Q: The target is bacterial pyrroloquinoline quinone biosynthesis protein D, and the binder is a nanobody, numbered sequentially rather than by an antibody scheme.

Target: MTASTQDLARPTLHRTFRLQWEASQQSWVLLYPEGMVTLNDSAAAILQRCDGSHTLDMLIDDLQAAFGVQGIAPEVHAFVKHAIERGWLV

Starting binder: EVQLVESGGGLVQPGGSLTLSCAASGSISSLNSVAWYRQAPGKKRELVAGISFVDRTNYADSVKGRFTISRDNAKNSVYLQMNSLRAEDTAVYYCAVISLITLLPSHWGQGTLVTVSS

The predicted pose of the binder on its target:
């Protein structure tokens, strides 16, 4: 049974995209064959952990520990849902 | 629900200093970027300074070198230190949470007035 894009257990950046720091723009970008998307720091931090090794709960815990932040679950869920809908995550 | 409360505005002489504070309730202190905007009478609201959750900052050219944005996660607050104030800095100052998705302000405070006058 194929799970919907909204049900991914361990989200992973789709292989057509590459996450990269662009010194000329001083930002993280998401590269794909026909262009790139400029990312803010929060989006980049989430996507860096979307490597197939994290459930959303693990990703949230890791971000909270790494940056000393709390209460981020709603924003992480919303962003991941958005990224799945855009085809960035599988 | 996110709520933002600005404080620290007031009347100040040219060349003076003020510190604005933006206190947040709820989840806004964590993953979202926070920015200060200002709106002078008859003008559009403009970006003044921003800070990301990893403390990377940006500034409008008109305030660079004079204003400093900072964050205190323990107090769930963001600050704007304003030095060398000029009459053109007179405005209502608003803090805002920047949406991760749209990259635009999603929540605003009610604002604090800064008046720079002799």
């Amino acid at each position: 049974m194929t799970a919907s894009t909204q049900d991914l257990a361990r989200p992973t950046l789709h292989r057509t995209f590459r996450l990269q720091w662009e010194a000329s723009q001083q930002s993280w970008v998401l590269l794909y064959p026909e262009g790139m998307v400029t990312l803010n720091d929060s989006a980049a931090a989430i996507l860096q952990r979307c490597d197939g090794s994290h459930t959303l709960d693990m990703l949230i815990d890791d971000l909270q520990a790494a940056f000393g932040v709390q209460g981020i679950a709603p924003e992480v869920h919303a962003f991941v849902k958005h990224a799945i809908e855009r085809g960035w995550l599988v | 629900e996110v709520q933002l409360v600005e404080s620290g505005g007031g009347l100040v002489q040219p060349g003076g200093s003020l510190t604005l504070s933006c206190a947040a309730s709820g989840s806004i202190s964590s993953l979202n970027s926070v920015a200060w905007y200002r709106q002078a009478p008859g003008k559009k609201r403009e970006l003044v300074a921003g800070i990301s959750f990893v403390d990377r900052t940006n500034y409008a050219d008109s305030v660079k070198g004079r204003f400093t944005i900072s964050r205190d996660n323990a107090k769930n607050s963001v600050y704007l230190q304003m030095n060398s104030l000029r009459a053109e800095d007179t405005a209502v100052y608003y803090c805002a949470v920047i949406s991760l998705i749209t990259l635009l302000p999603s929540h605003w405070g009610q604002g604090t007035l800064v008046t720079v006058s002799s």

Where do they meet?

A: At a largely helical site. The binder's CDR1 lies against target Ser42, Val69 and Ile72, CDR2 against target Asp41 and Phe67, and CDR3 against target Asn40, Glu75 and His82. All structures and outcomes here are computed rather than measured, so real binding may differ.

Q: What happens if the binder changes Ile28 to Val, Ser30 to Ala, Ser99 to Glu and Leu103 to Gln?

A: This mutant is predicted to be harmless but no better, so the starting design stays. Ala30 still touches target Val69, and Gln103 adds a hydrogen bond to the backbone of target Thr38, without net benefit.

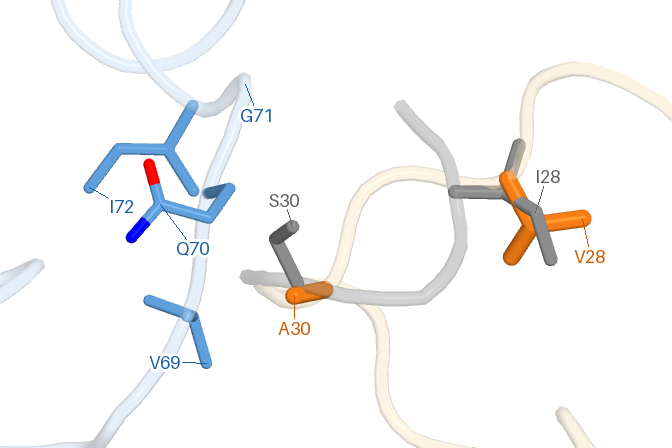
Ser30 to Ala and Ile28 to Val, with old side chains gray, new ones orange, and target residues including Val69 and Ile72 blue. These views use one predicted model apiece and draw its polar contacts as dashes; only those that persist from model to model count as bonds in the text.

Q: And Ser33 to Asp with Leu100 to Ile?

A: The pair is predicted to be very helpful and becomes the best design so far. Ile100 keeps leucine's contacts with target Ser42 and Glu75 and adds target Phe79, while Asp33 just grazes target Asn40. Isoleucine's branching may suit that aromatic ring, though either mutation could be responsible.

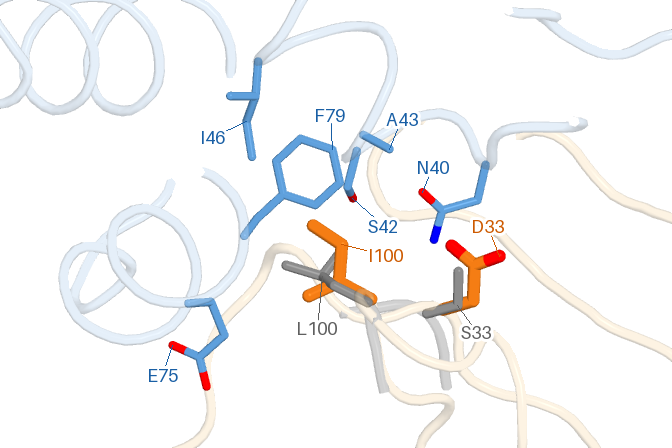
Leu100 to Ile and Ser33 to Asp, with target Asn40 and Phe79.

Q: What about Ser52 to Arg and Ile100 to Ala?

A: Very harmful, by prediction, with no reliable binding pose. Ser52 has a hydrogen bond to target Asp41, where arginine may be too bulky, and alanine is probably too short to reach target Phe79.

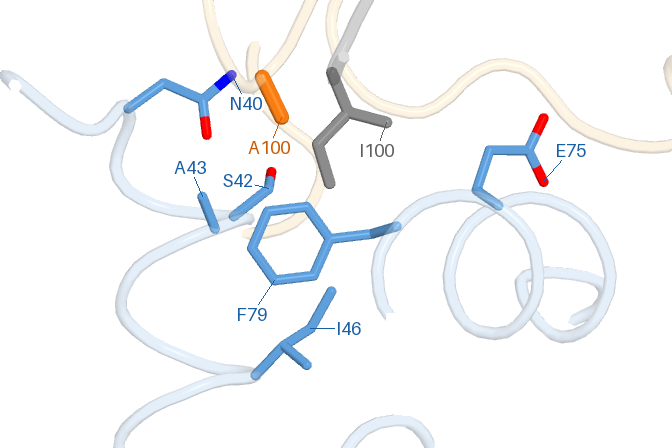
Ile100 to Ala, with target Ser42, Glu75 and Phe79.

Q: How do Ser30 to Asp, Leu31 to Ile, Phe53 to His and Ile100 to Thr fare?

A: They are predicted to be very harmful, and the binder's placement becomes uncertain. Phe53 and Ile100 normally rest on target Phe67 and Phe79 respectively, so more polar replacements may weaken both hydrophobic patches.

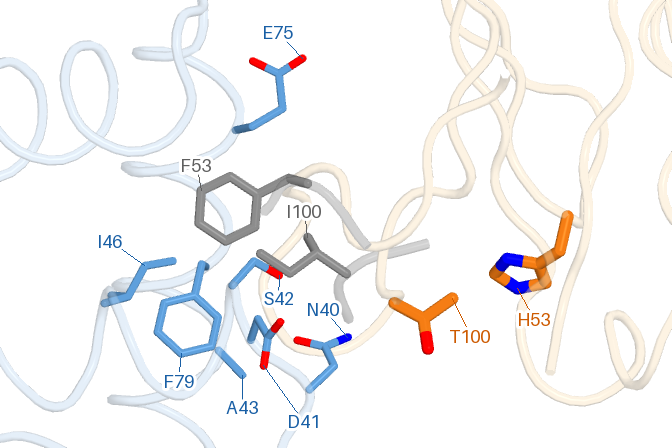
Ile100 to Thr and Phe53 to His, with target Asp41 and Phe79.

Q: Take Ser29 to Tyr, Leu31 to Gln, Phe53 to Pro and Leu103 to Ser.

A: That set is also expected to be very harmful, leaving no trustworthy pose. Glutamine puts a polar group where Leu31 meets target Ile72, and proline might distort CDR2, but the effects cannot be separated.

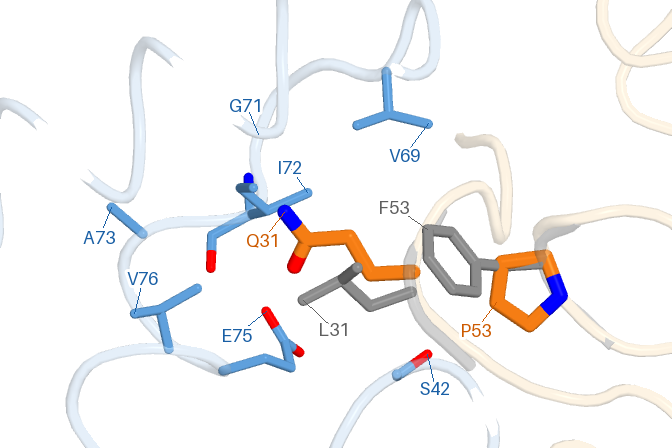
Phe53 to Pro and Leu31 to Gln, laid onto the earlier pose, with target Ser42 and Ile72.

Q: What of Ser29 to Lys, Ser30 to Leu, Phe53 to His and Arg56 to Thr?

A: The prediction is very harmful, with no settled arrangement. Arg56 forms a salt bridge with target Asp41 and leans on target Trp21. Threonine has neither the charge nor the reach, which plausibly contributes.

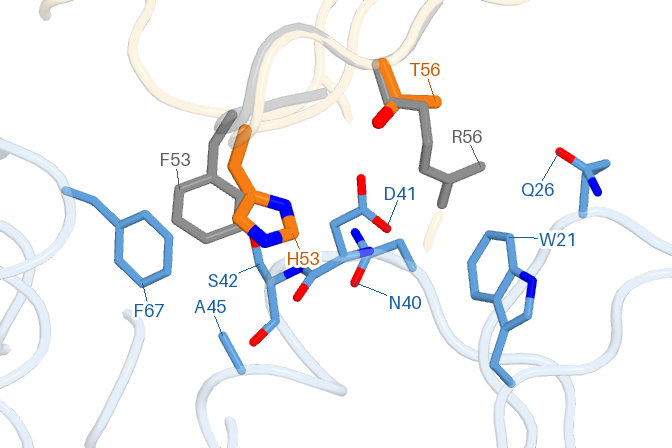
Phe53 to His and Arg56 to Thr, laid onto the earlier pose, with target Trp21 and Asp41.

Q: And Leu31 to Phe, Asn32 to Asp, Ser52 to Phe and Ile100 to Trp?

A: This mutant is modelled as very harmful and cannot be placed reliably. Three large rings may crowd the interface, and phenylalanine lacks the hydroxyl that Ser52 can offer target Asp41.

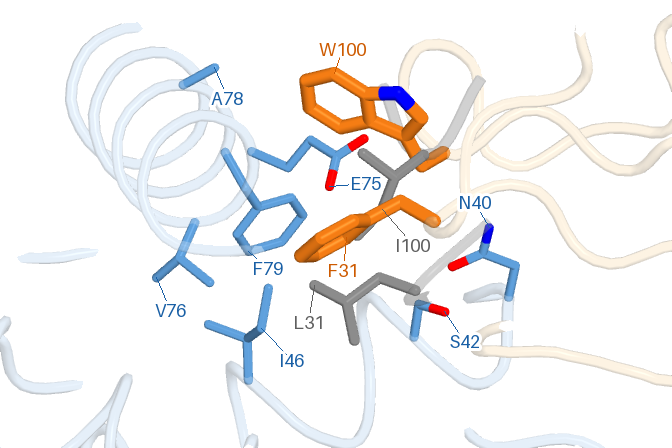
Leu31 to Phe and Ile100 to Trp, with target Ser42, Ile46 and Phe79.

Q: What does Ser30 to Met do alone?

A: It is predicted to be harmless, with no gain to keep. The longer side chain reaches target Gln70 as well as Val69, but extra contact with this loop seems to matter little.

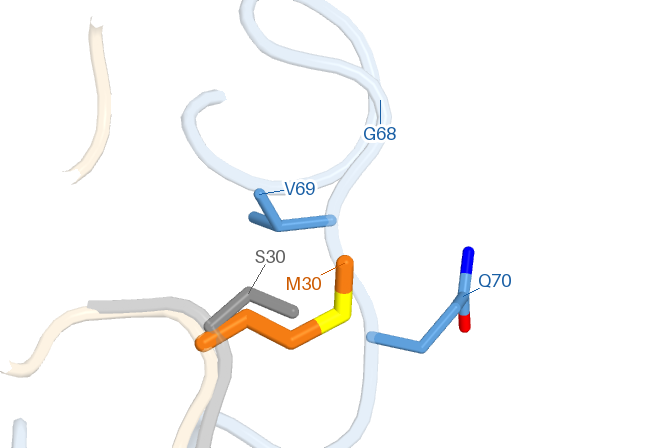
Ser30 to Met, with target Val69 and Gln70.

Q: And Phe53 to Ile?

A: That is predicted to be helpful, giving a new best design so far. Ile53 keeps target Asp41, Ser42 and Phe67 and gives up target Ala45, while binder Ser29 gains target Ile72. A smaller hydrophobic side chain may let the loops settle more comfortably.

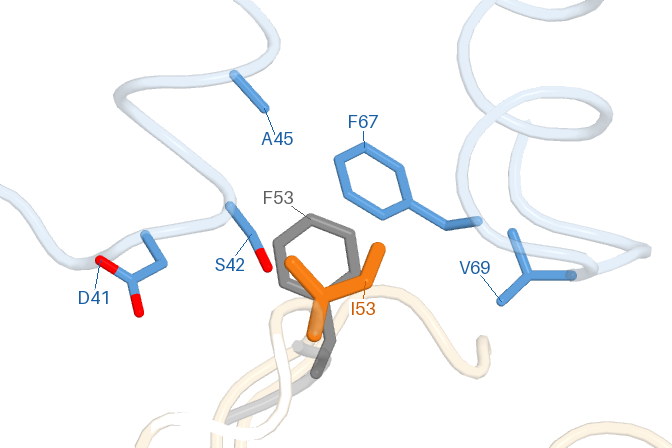
Phe53 to Ile, with target Asp41, Ala45 and Phe67.

Q: What about Ile53 to Phe together with Leu103 to Gly?

A: The combination is expected to be harmful. Phe53 regains target Ala45 but reverses a favorable mutation, and Gly103 has no side chain to lay against target Asn40. New hydrogen bonds from binder Arg56 and Ile100 do not compensate.

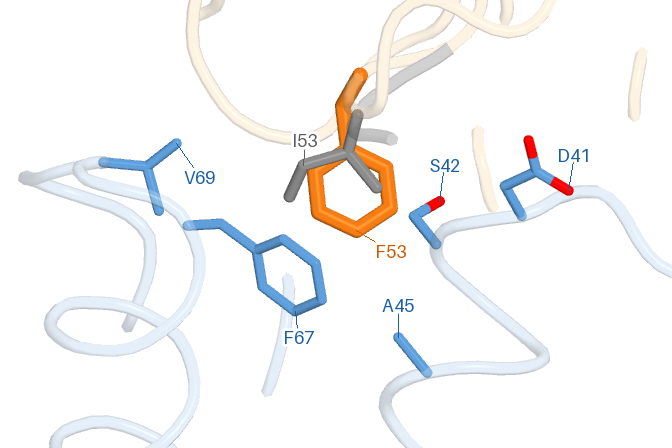
Ile53 to Phe, with target Ala45 and Phe67.

Q: How about Ser30 to Pro, Val54 to Ile, Thr102 to Asn and Leu104 to Arg?

A: Together they are predicted to be helpful, and all four carry forward. Pro30 touches target Ile72 as well as Val69, Ile54 retains target Asp41 and Phe67, Asn102 brushes target Arg86, and Arg104 makes no lasting contact. Binder Asp33 and the Leu31 backbone gain hydrogen bonds to target Asn40. Proline may steady CDR1, though its effect is not isolated.

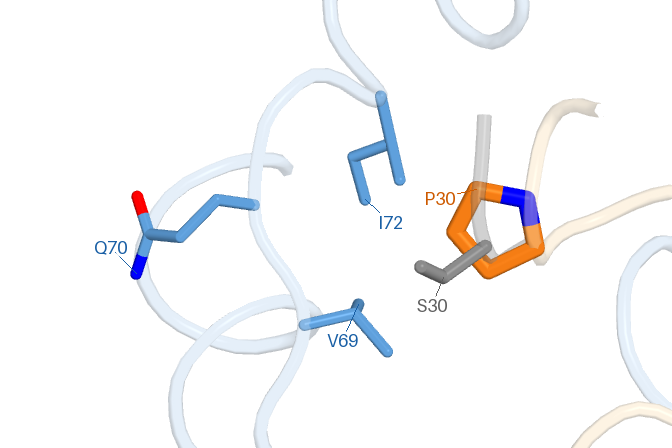
Ser30 to Pro, with target Val69 and Ile72.

Q: Does Val34 to Met change anything?

A: It comes out as harmless in the prediction and is not kept. Neither side chain engages the target, and binder Ile53 loses target Ser42 at no evident cost.

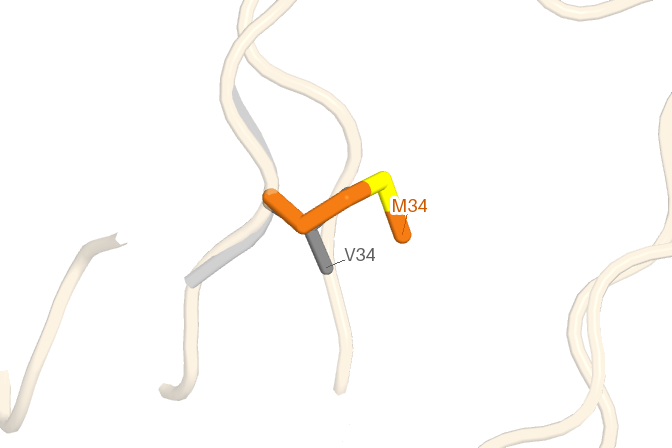
Val34 to Met, with no target residue close enough to draw.

Q: What about Leu103 to Ser?

A: This mutation is predicted to be harmful. Leucine rests against target Leu39 and Asn40, and serine holds neither. The hydrogen bonds from binder Leu31 and Asp33 to target Asn40 also vanish, suggesting that leucine supports that network.

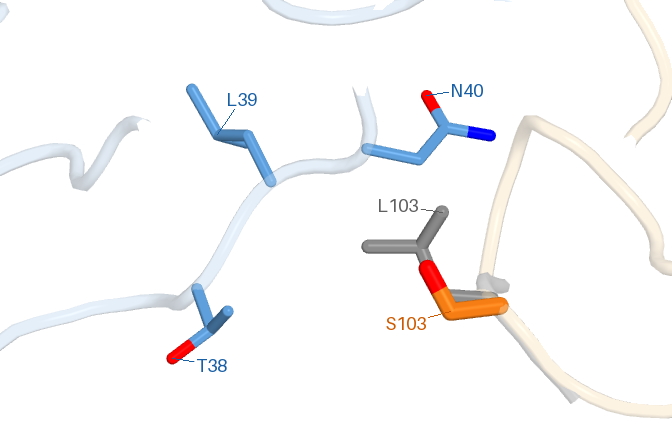
Leu103 to Ser, with target Leu39 and Asn40.

Q: And Leu103 to Tyr?

A: Tyrosine is predicted to be harmful too. It keeps contact with target Leu39 and Asn40, yet the same hydrogen bonds disappear. The network apparently depends on leucine's shape, and bulk alone does not preserve it.

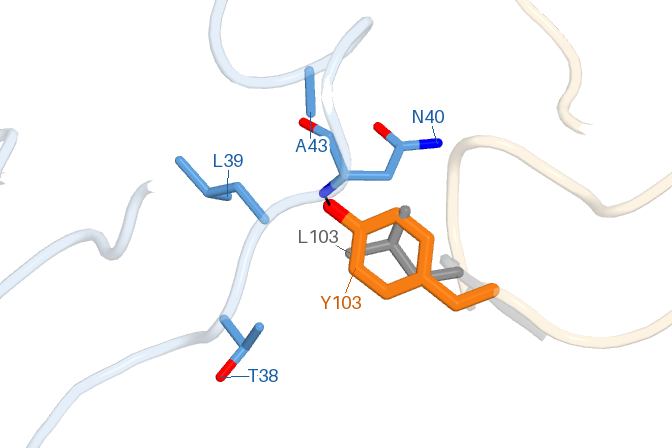
Leu103 to Tyr, with target Thr38, Leu39 and Asn40.

Q: What comes of Asp33 to Tyr with Ile100 to Leu?

A: The expected effect is very harmful, with no dependable pose. Tyrosine replaces a compact hydrogen bond partner of target Asn40, and leucine may lose target Phe79. Both positions change together again, so their shares remain unclear.

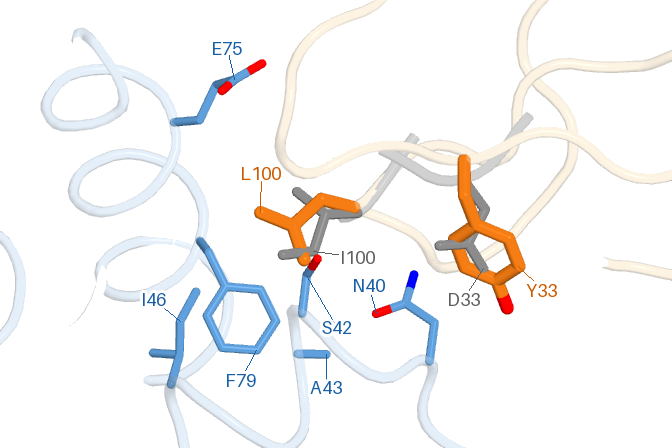
Ile100 to Leu and Asp33 to Tyr, with target Asn40 and Phe79.

Q: Consider Asp33 to Gly, Ile53 to Phe, Arg56 to Tyr and Leu103 to Ile.

A: These are predicted to be very harmful, and the pose is uncertain. The mutant removes the side chains that form a hydrogen bond with target Asn40 and a salt bridge with target Asp41, probably loosening neighboring anchors.

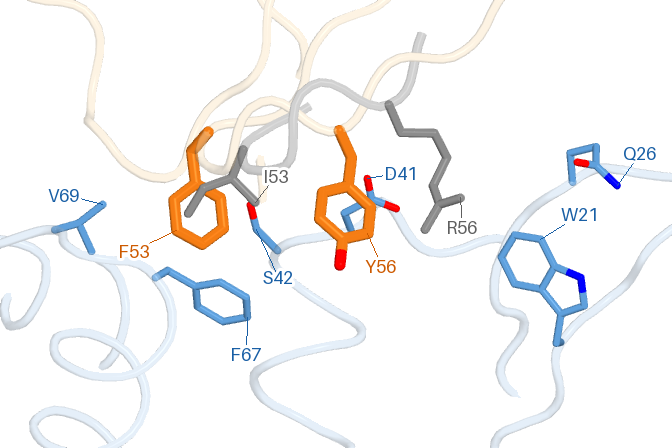
Ile53 to Phe and Arg56 to Tyr, with target Trp21, Asp41 and Phe67.

Q: And Ile98 to Leu with Ser99 to Glu?

A: Predicted to be helpful, this mutant becomes the best design so far. Neither position has a steady target contact before or after, so the effect is probably indirect, through CDR3's shape. Binder Ile100 gains a backbone-to-backbone hydrogen bond with target Asn40, and binder Arg56 bonds to the backbone of target Gln26, although CDR3 gives up contacts with target Ser42, Ala78 and His82.

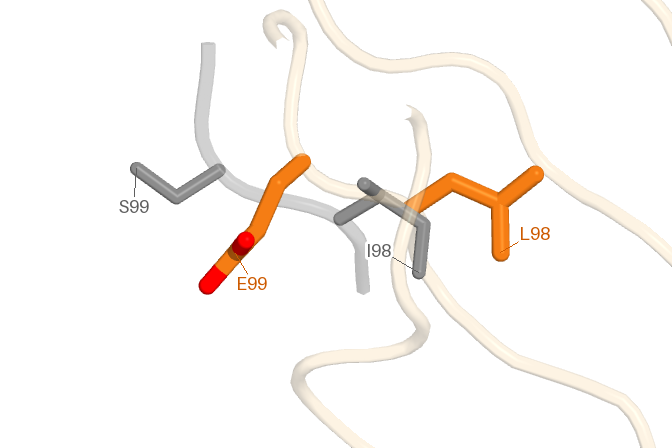
Ile98 to Leu and Ser99 to Glu, with no target residue close enough to draw.

Q: What about Ser29 to Asn and Ile53 to Val?

A: Harmless, according to the prediction, but not adopted. Asn29 adds a hydrogen bond to target Glu75, while Val53 loses target Val69 and keeps target Ser42 and Phe67. The effects may cancel, or both may be small.

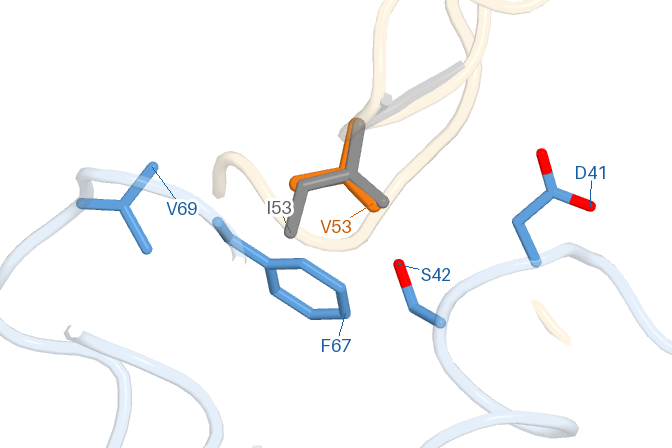
Ile53 to Val, with target Phe67 and Val69.

Q: How do Pro30 to Leu, Asn32 to Asp, Ile54 to Val and Ile101 to Tyr fare?

A: They are predicted to be very harmful. Tyr101 keeps target Phe79 but loses target Trp88, and binder Leu103 slips off target Leu39. The other mutated positions keep their partners, so the contacts do not fully explain so large a drop.

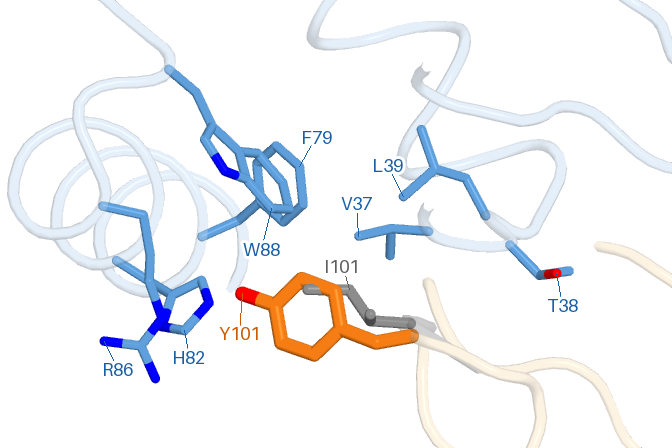
Ile101 to Tyr, with target Phe79, His82 and Trp88.

Q: Which design is best overall?

A: The one combining Ser30 to Pro, Ser33 to Asp, Phe53 to Ile, Val54 to Ile, Ile98 to Leu, Ser99 to Glu, Leu100 to Ile, Thr102 to Asn and Leu104 to Arg. It is predicted to be far better than the start, with a confidently modelled interface.

Final binder: EVQLVESGGGLVQPGGSLTLSCAASGSISPLNDVAWYRQAPGKKRELVAGISIIDRTNYADSVKGRFTISRDNAKNSVYLQMNSLRAEDTAVYYCAVLEIINLRPSHWGQGTLVTVSS

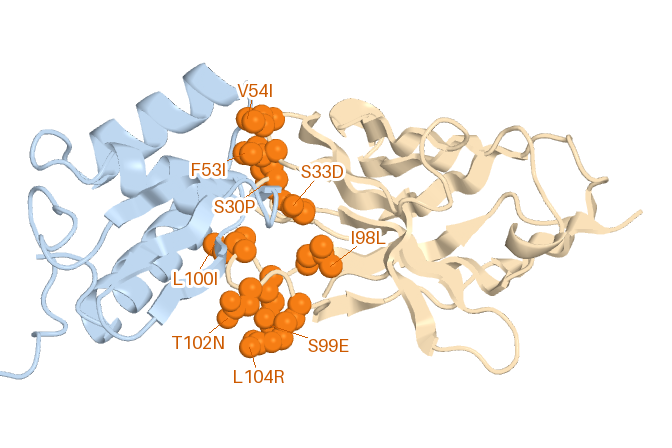
The final complex, with the target pale blue, the binder pale orange and side chains that differ from the start as orange spheres.

Q: So what does this target want from a binder?

A: The predictions favor polar partners for target Asn40 and Asp41, surrounded by compact hydrophobic side chains. Binder Asp33 and the backbones of Leu31 and Ile100 bond to target Asn40, with binder Leu103 alongside. Small Ser52 and positively charged Arg56 on the binder hold target Asp41, and binder Asn102 bonds to the backbone of target Thr38.

Around that center, they favor binder Pro30 and Leu31 against target Ile72, branched aliphatic residues at binder 53 and 54 against target Phe67, and isoleucines at binder 100 and 101 against target Phe79. Single mutations give the clearest preferences: isoleucine over phenylalanine at 53, and leucine over serine or tyrosine at 103. Less certainly, because they come from combined mutations, the predictions argue against bulky residues at 33 or 52, large rings or polar groups at 31 or 100, and losing Arg56.